The target is late lactation protein B from Metatheria.

Target sequence: MKVLFLTIALSLFSILQAQDSSSSEEQFEGTYFVKAIVTDSEFFEKNKPKALSPLTVTHLSNGDLEAKFTTNMNGICEEIKMKFEKTDKPGIFSTNDGSRQVLIEKTSVRDHWILFCEGELHGMQVRIAKLLGPHTDENPKAFQEFKKFVSLKRFNEEKINIPRQTETCIPEHV

Starting antibody Fv, with each chain numbered sequentially: VH: EVQLVESGGGLVQPGGSLRLSCAASGFSIDNYYIHWVRQSPGKGLEWVARIDPSDDKTRYADSVKGRFTISADTSKNTAYLQMNSLRAEDTAIYYCSRGLDFLFFLFAYWGQGTLVTVSS VL: DIQMTQSPILLSASVGDRVTITCRASQDIDYELAWYQQRTNGSPRLLIYSATFLYSGVPSRFSGSRSGTDFTLTISSLQPEDIADYYCQQSNQLPLTFGAGTKVEIK

The two are predicted to dock like this:
């Protein structure tokens, strides 16, 4: 009984990961809102970015991704660029000089994605999962898939946060 | 191993110019903000300038704005501070520094410092 | 500009003593405060970041706390190697600003 259940569960997990990780990240482009977020890091609970803004993703010619967002830093609006470097594993990218990995998974809902980032921050292991969507409107189906992902990754579902979208600040043109 | 090494300090007369260098190793400077911070007996520790080497966006303290220029050459993994119209109050040890992460402005790595003396 | 008022200026204590250094911000800076140690002839060394988090490689006798705009660095049992100057620094707004420092010595 236990062995059969475990075998079935592992098989279903492997099928979902293979289907979502193969070519789906090629469609991950455009502007996305953070619909839900969870972390198990006390550091991020105390040191959240002051504002959440939409993430704009573009594909670079070498297969890397560039993600842009704006935030207030030190009282000044800054545009932040993050480069996600392609790895040999489909759907898995590296950032911050290899200190963190980002798994990009497509949901069954159009233009809804799950980003799972894990790695090292200041000597601490950190994990963050985000549900991304094309609009601020809620999507219950996408959210249920996110809850399943969060459970599979052994996050505390009670810590899922639904962030308010703040007005995007505008960086000063140089 | 993350390292920052300052150079280019020295004795200069008021109104003169000096260029400081901050050679970085163990990391790519285009992934971090690079700062200059100075220390003097009269003013203590004072933030001077920062640069984002990925897009050359800069910020300056009011006391140096218009006189100092921070720059970076990512191909040499080096940041610079061009100091013009130097004044006696610019006399200090100048440090370059890097933060832990671009989202948190704190000085995790410091060079050994380079002394700038502005005197007649 | 955000002024960081640090006290005391000079602190004399014995080995093994509990030492407390305070820093007050002139306005709310959230948790955006760091503490540094500087030994004679040395560069500043990060001890505490985000007001309460111990930086990697820093002894656990160091700790930080916040109460509103008042911040505290504590050394639970002073050691001879803790003789140094200590500085707080806010990162809430530009310009980034430091406290004037606290010199810690063994009496």

All structures and binding effects described here are computed predictions, not measurements.

## Variant 1

What does heavy-chain Arg50→Lys + Asp101→Ser do to the starting design?

Result: Predicted affinity falls sharply, and the complex can no longer be modelled with confidence. In the starting design, Arg50 in CDR-H2 forms a salt bridge with target Glu78 and a hydrogen bond with Asn74. Asp101 in CDR-H3 pairs with target Arg100 and rests against Leu121. Lysine has a narrower range of hydrogen bonds than arginine, and serine has no charge, so either substitution could weaken an anchor.

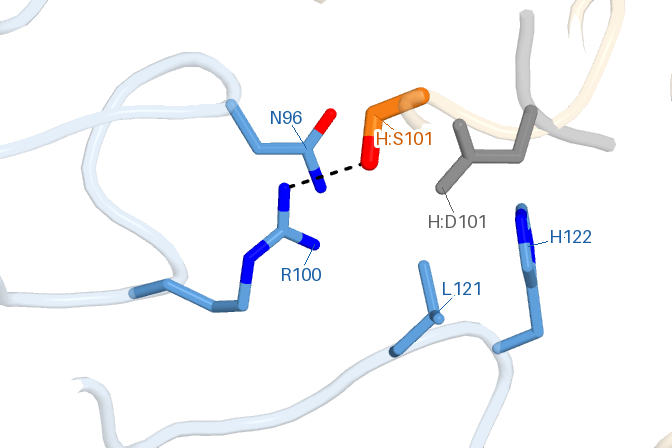
Heavy-chain Asp101→Ser, with the old side chain in gray, the new in orange, and target Asn96, Arg100, Leu121 and His122 in blue. Throughout, dashed lines are the polar contacts of just the one model drawn; only those that persist from model to model count as bonds in the text.

## Variant 2

How does light-chain Phe53→Ile + Leu94→Ile fare?

Result: The fall in predicted affinity is large, and the binding geometry becomes uncertain. Phe53 in CDR-L2 lay against target Glu42, Phe43 and Lys46. Leu94 in CDR-L3 touched target Asn74 and Ile76 and shared a backbone hydrogen bond with Asn74. Isoleucine is also hydrophobic, but it has no flat ring and branches close to the backbone, so shape may matter at either site.

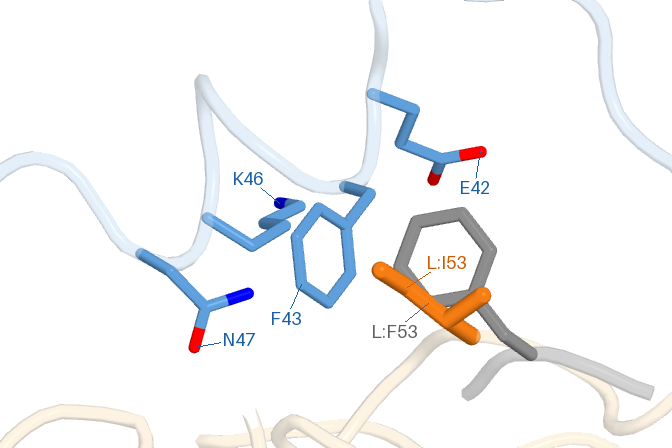
Light-chain Phe53→Ile beside target Glu42, Phe43, Lys46 and Asn47.

## Variant 3

What follows from heavy-chain Lys57→Arg + light-chain Glu32→Asn?

Result: Predicted affinity falls steeply, with no reliable placement on the target. Lys57 in CDR-H2 formed a salt bridge with target Glu78, which arginine could in principle keep. Glu32 in CDR-L1 had no lasting target contact, so the contacts do not explain the loss.

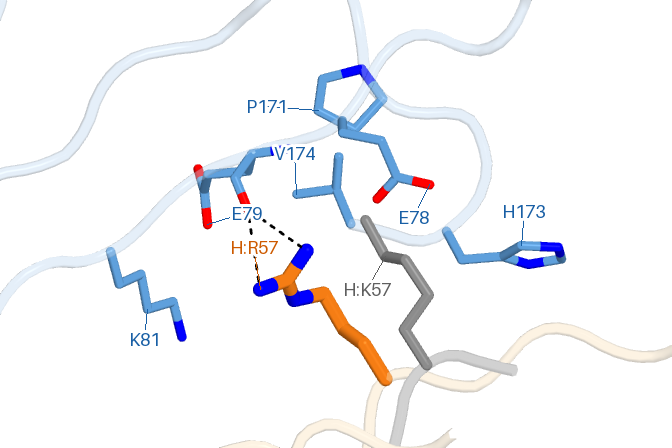
Heavy-chain Lys57→Arg near target Glu78, Glu79, Lys81 and His173.

## Variant 4

What happens with heavy-chain Asp101→Trp + light-chain Ser50→His?

Result: Again predicted affinity falls far, and the modelled complex is unreliable. Tryptophan cannot replace the salt bridge from Asp101 to target Arg100. Histidine adds bulk in CDR-L2, where Ser50 only grazed target Phe43 and Asn47. Lost charge pairing and crowding are both plausible causes.

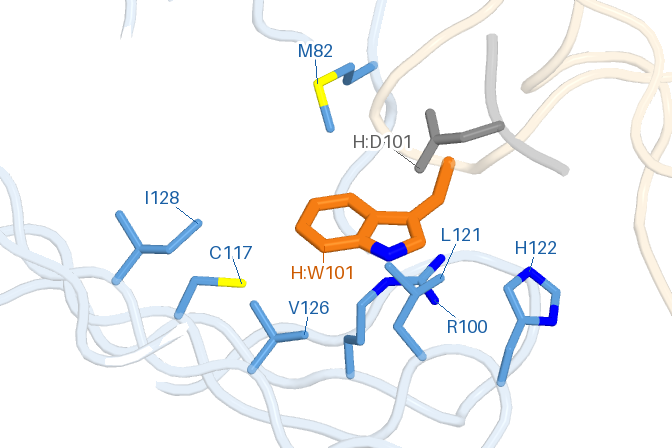
Heavy-chain Asp101→Trp among target residues including Met82, Arg100, Leu121 and His122.

## Variant 5

How does CDR-H1 respond to heavy-chain Ser28→His + Asn31→Val?

Result: Predicted affinity falls. Position 28 has no persistent target contact before or after, and position 31 trades a faint touch on target Asp97 for one on Asn96. Elsewhere, heavy-chain Lys57 loses its salt bridge to target Glu78. These changes give no clear cause, though valine may suit this polar loop poorly.

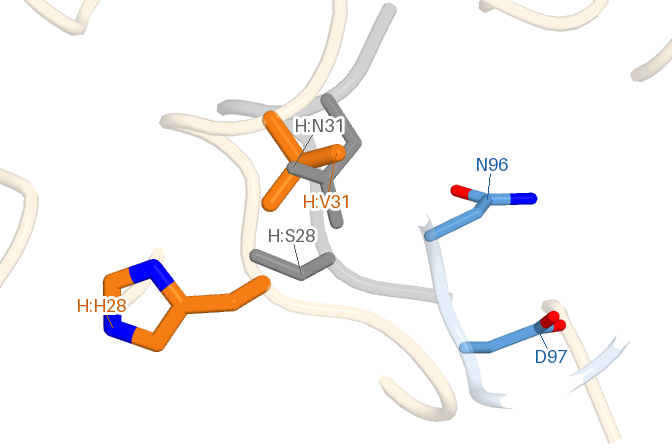
Heavy-chain Asn31→Val + Ser28→His near target Asn96 and Asp97.

## Variant 6

What is the effect of heavy-chain Ser28→Gly + Arg50→Tyr?

Result: Predicted affinity falls a long way, and no dependable complex emerges. Ser28 made no regular target contact, whereas Arg50 engaged target Asn74 and Glu78. Tyrosine cannot form the salt bridge, making it the likelier cause, although glycine could also loosen CDR-H1.

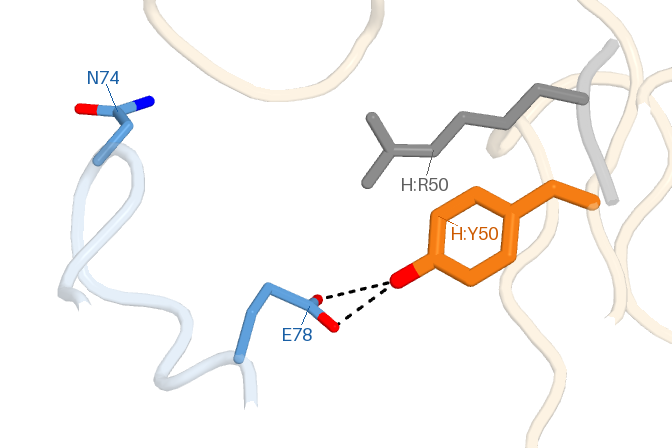
Heavy-chain Arg50→Tyr beside target Asn74 and Glu78.

## Variant 7

Where does heavy-chain Tyr33→Phe + Phe102→Lys lead?

Result: Predicted affinity rises, and this becomes the working design. Without its hydroxyl, the ring at position 33 in CDR-H1 keeps target Met73 and also reaches Ile80, a good chemical match for these nonpolar residues. In CDR-H3, Lys102 gives up the contact Phe102 had with target Met82 but stays against Ile80 and hydrogen-bonds to the Lys81 backbone. Lysine can do both because its hydrocarbon stem ends in a polar tip.

Elsewhere on the heavy chain, Ser28 gains a backbone hydrogen bond with target Asp97, and Leu103 meets target Phe69. Heavy-chain Arg50, Lys57 and Asp101 lose their contacts with target Asn74, Glu78 and Leu121, respectively. The gain belongs to the pair, since neither substitution is tested alone.

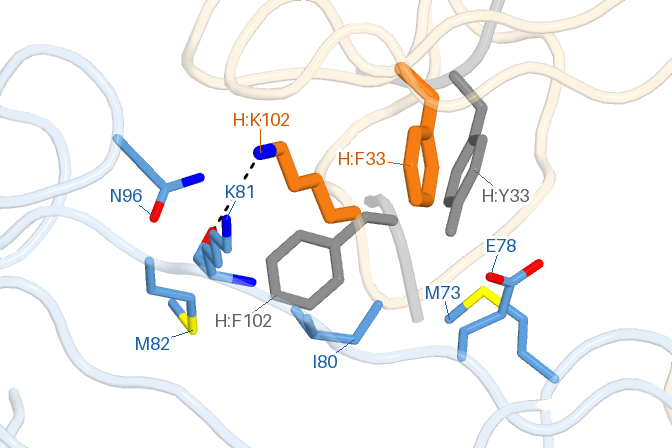
Heavy-chain Phe102→Lys + Tyr33→Phe near target Met73, Ile80, Lys81 and Met82.

## Variant 8

How does heavy-chain Leu103→Val + light-chain Asn92→Leu compare with the new working design?

Result: There is a large fall in predicted affinity. Valine, shorter than leucine, no longer reaches target Phe69 from CDR-H3. In CDR-L3, position 92 loses its backbone hydrogen bond with target Gly75 and only brushes Asn74. Heavy-chain Asp55 also comes close to the like-charged target Glu79. Any of these could contribute.

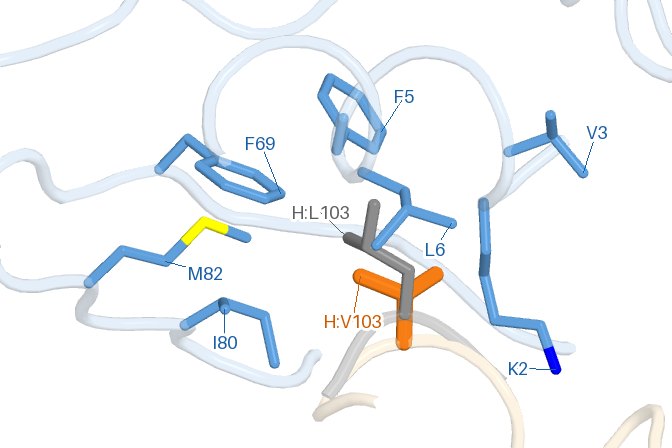
Heavy-chain Leu103→Val with target residues including Phe69, Ile80 and Met82.

## Variant 9

What comes of heavy-chain Arg50→His + light-chain Ser91→Asn?

Result: Predicted affinity falls heavily. Asn91 in CDR-L3 retains the backbone hydrogen bond with target Asn74, but His50, shorter and mostly uncharged, loses the salt bridge to target Glu78. Together with the lysine and tyrosine variants, this suggests that position 50 needs arginine's particular reach and charged head.

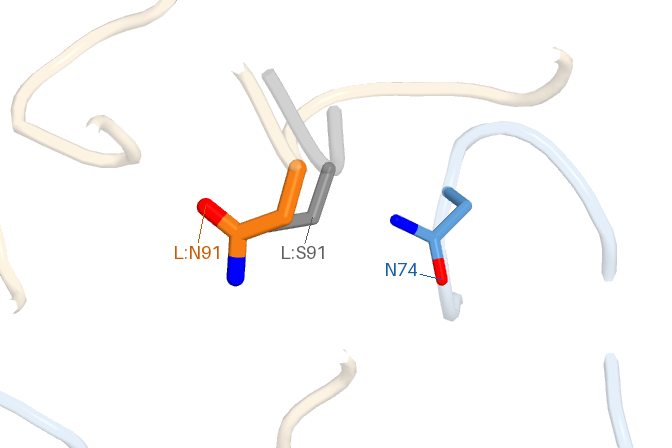
Light-chain Ser91→Asn beside target Asn74.

## Variant 10

What does heavy-chain Phe105→Pro + light-chain Tyr31→Asp bring?

Result: Predicted affinity rises, so both substitutions join the working design. Phe105 touched target Met73 and Asn74, while Pro105 keeps only Met73. Light-chain position 31 in CDR-L1 has no sustained target contact in either form. The contacts do not account for the gain, though proline may stiffen CDR-H3 in a useful shape.

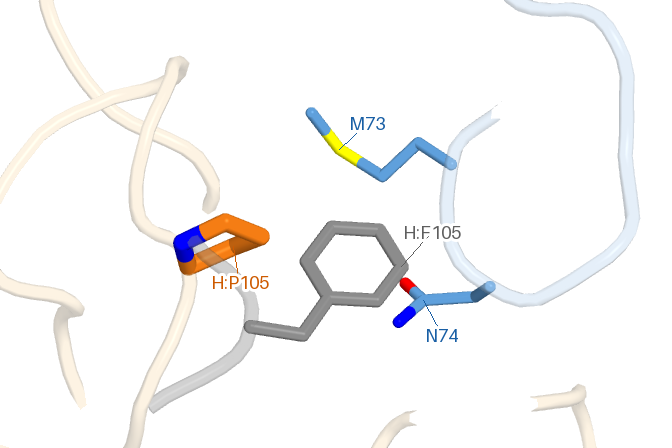
Heavy-chain Phe105→Pro beside target Met73 and Asn74.

## Variant 11

How does the working design take heavy-chain Asp52→Tyr + light-chain Asn92→Tyr?

Result: Predicted affinity falls. Light-chain Tyr92 preserves the backbone hydrogen bond with target Gly75. In CDR-H2, where Asp52 made no stable contact, Tyr52 leans on target Ile80 and hydrogen-bonds to the Lys81 backbone.

Heavy-chain Arg50 gains hydrogen bonds to target Met73 and Asn74, but heavy-chain Lys102 shifts from target Ile80 to Met82. CDR-H1 also loses the Ser28 backbone bond to target Asp97 and the Asp30 salt bridge to target Lys83. The new contacts may not repay this rearrangement.

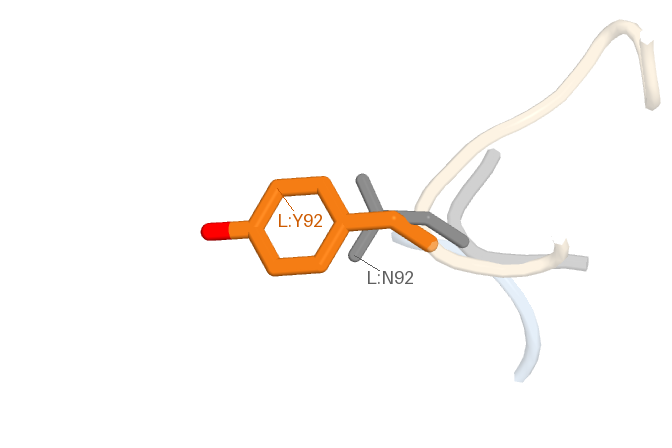
Light-chain Asn92→Tyr, with no target residue near enough to be drawn.

## Variant 12

What about heavy-chain Asp52→Tyr + light-chain Gln93→Lys?

Result: Here too predicted affinity falls. Light-chain position 93 only skims target Asn74 and Gly75, before and after. Tyr52 again engages target Ile80 and Lys81, and heavy-chain Lys102 again picks up Met82. Heavy-chain Arg50 and Lys57 add contacts with target Asn74 and Glu79, while heavy-chain Tyr32 loses its hydrogen bond to target Asp97. The contacts alone give no clear reason for the fall.

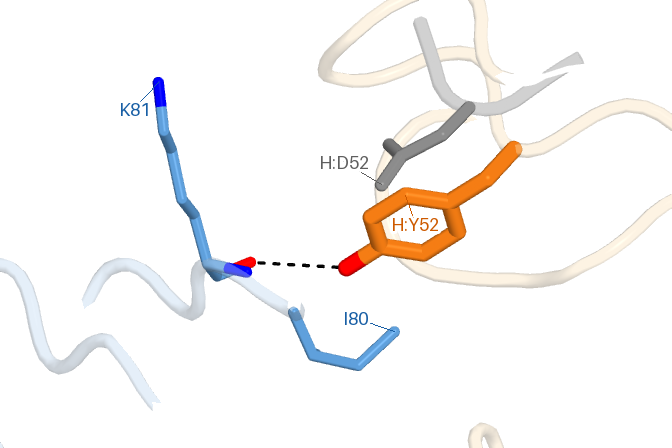
Heavy-chain Asp52→Tyr beside target Ile80 and Lys81.

## Variant 13

How does heavy-chain Lys57→Arg + light-chain Thr52→Asp perform?

Result: Predicted affinity holds about level, and the working design stays as it is. Lys57 paired with target Glu79, whereas Arg57 pairs with Glu78, hydrogen-bonds to the Glu79 backbone and lies against Glu79 and His173. Light-chain position 52 in CDR-L2, previously without a steady partner, forms a salt bridge with target Lys46.

Heavy-chain Arg50 and Asp55 gain links to target Asn74 and Lys81, while light-chain Phe53 loses target Glu42. The added polar bonds may only offset the cost of shedding water. Unlike variant 3, this shows that Arg57 can be tolerated, at least with this partner and working design.

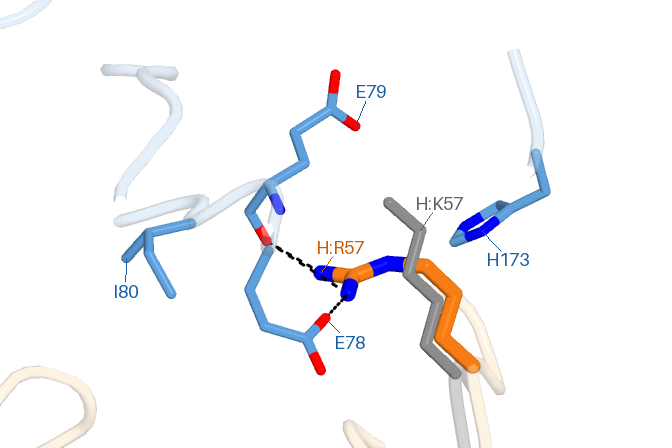
Heavy-chain Lys57→Arg near target Glu78, Glu79, Ile80 and His173.

## Variant 14

What happens when heavy-chain Asp52→Tyr + light-chain Thr52→Asp are combined?

Result: Predicted affinity falls, although light-chain Asp52 again pairs with target Lys46, and heavy-chain Arg50 and Pro105 gain contact with target Asn74. Tyr52 takes target Ile80 and the Lys81 backbone, while heavy-chain Lys102 loses both and moves to Met82. Every variant with Tyr52 loses ground, whatever its partner, which suggests that the ring intrudes on a patch Lys102 already serves.

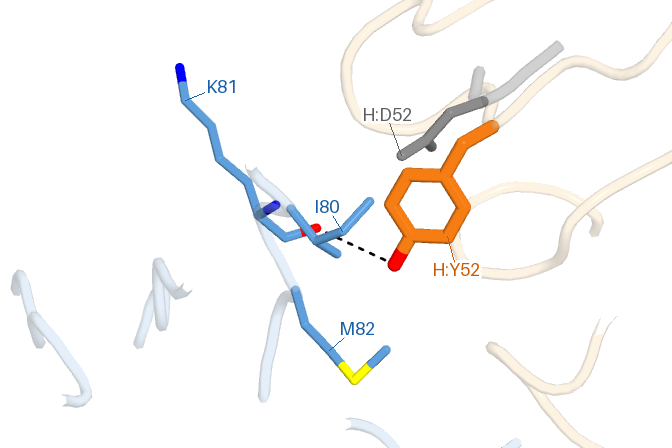
Heavy-chain Asp52→Tyr near target Ile80, Lys81 and Met82.

## Variant 15

What is the outcome of heavy-chain Asp101→Gln + light-chain Leu94→Tyr?

Result: Predicted affinity falls sharply. Neutral Gln101 loses the salt bridge and makes only glancing contact with target Arg100 and Leu121. Tyr94 keeps its hold on target Asn74 but loses Ile76. Heavy-chain Phe33 and Pro105 also leave target Met73, and light-chain Asn92 loses its bond to target Gly75. Either substitution may have unsettled the grip around this target loop.

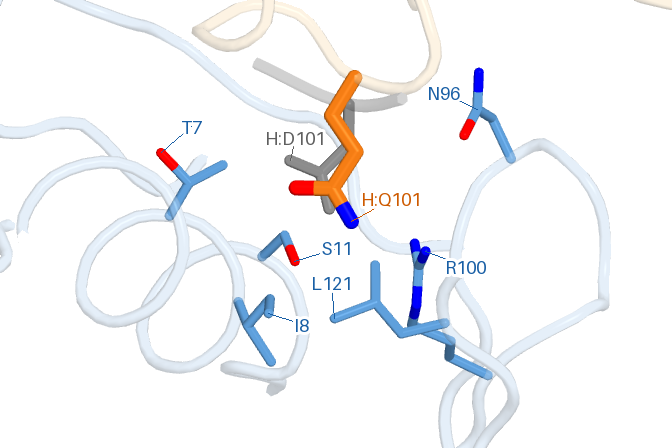
Heavy-chain Asp101→Gln with target residues including Asn96, Arg100 and Leu121.

## What the target favors

The best design is variant 10, which carries heavy-chain Tyr33→Phe + Phe102→Lys + Phe105→Pro and light-chain Tyr31→Asp. Its predicted affinity is far above that of the starting design, and its interface is modelled with confidence.

Final sequence: VH: EVQLVESGGGLVQPGGSLRLSCAASGFSIDNYFIHWVRQSPGKGLEWVARIDPSDDKTRYADSVKGRFTISADTSKNTAYLQMNSLRAEDTAIYYCSRGLDKLFPLFAYWGQGTLVTVSS VL: DIQMTQSPILLSASVGDRVTITCRASQDIDDELAWYQQRTNGSPRLLIYSATFLYSGVPSRFSGSRSGTDFTLTISSLQPEDIADYYCQQSNQLPLTFGAGTKVEIK

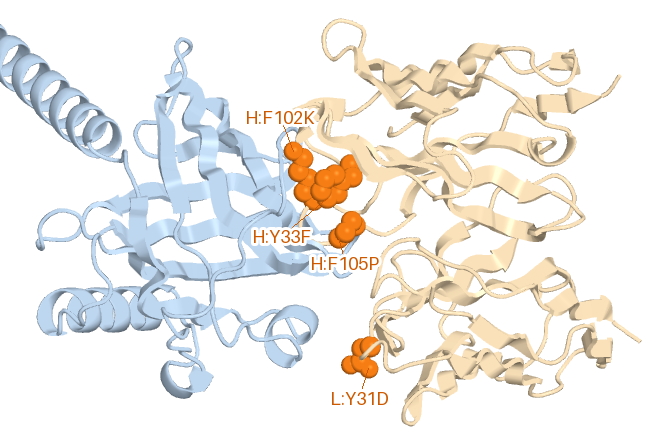
The final complex, with the target in pale blue, the binder in pale orange and the side chains that differ from the start as orange spheres.

The predictions favor keeping specific charge pairs: heavy-chain Arg50, alongside Arg59, against target Glu78, and heavy-chain Asp101 against target Arg100. Every replacement of Arg50 or Asp101 comes with a large fall in predicted affinity, though always beside a second substitution.

They also favor well-fitted nonpolar side chains. On the heavy chain, Phe33 and Pro105 cover target Met73, and Leu103 reaches Phe69. On the light chain, Phe53 meets target Phe43 and its neighbors, and Leu94 sits on Asn74 and Ile76. Target Ile80 and the Lys81 backbone suit a long side chain with a polar tip, such as heavy-chain Lys102, while target Asn74 and Gly75 take backbone hydrogen bonds from CDR-L3.

The predictions argue against tyrosine at heavy-chain position 52, shortening heavy-chain Leu103, and reshaping light-chain Phe53 or Leu94. Extra salt bridges at the rim bring no evident predicted gain, so the fit of the existing contacts appears to matter more than adding new ones.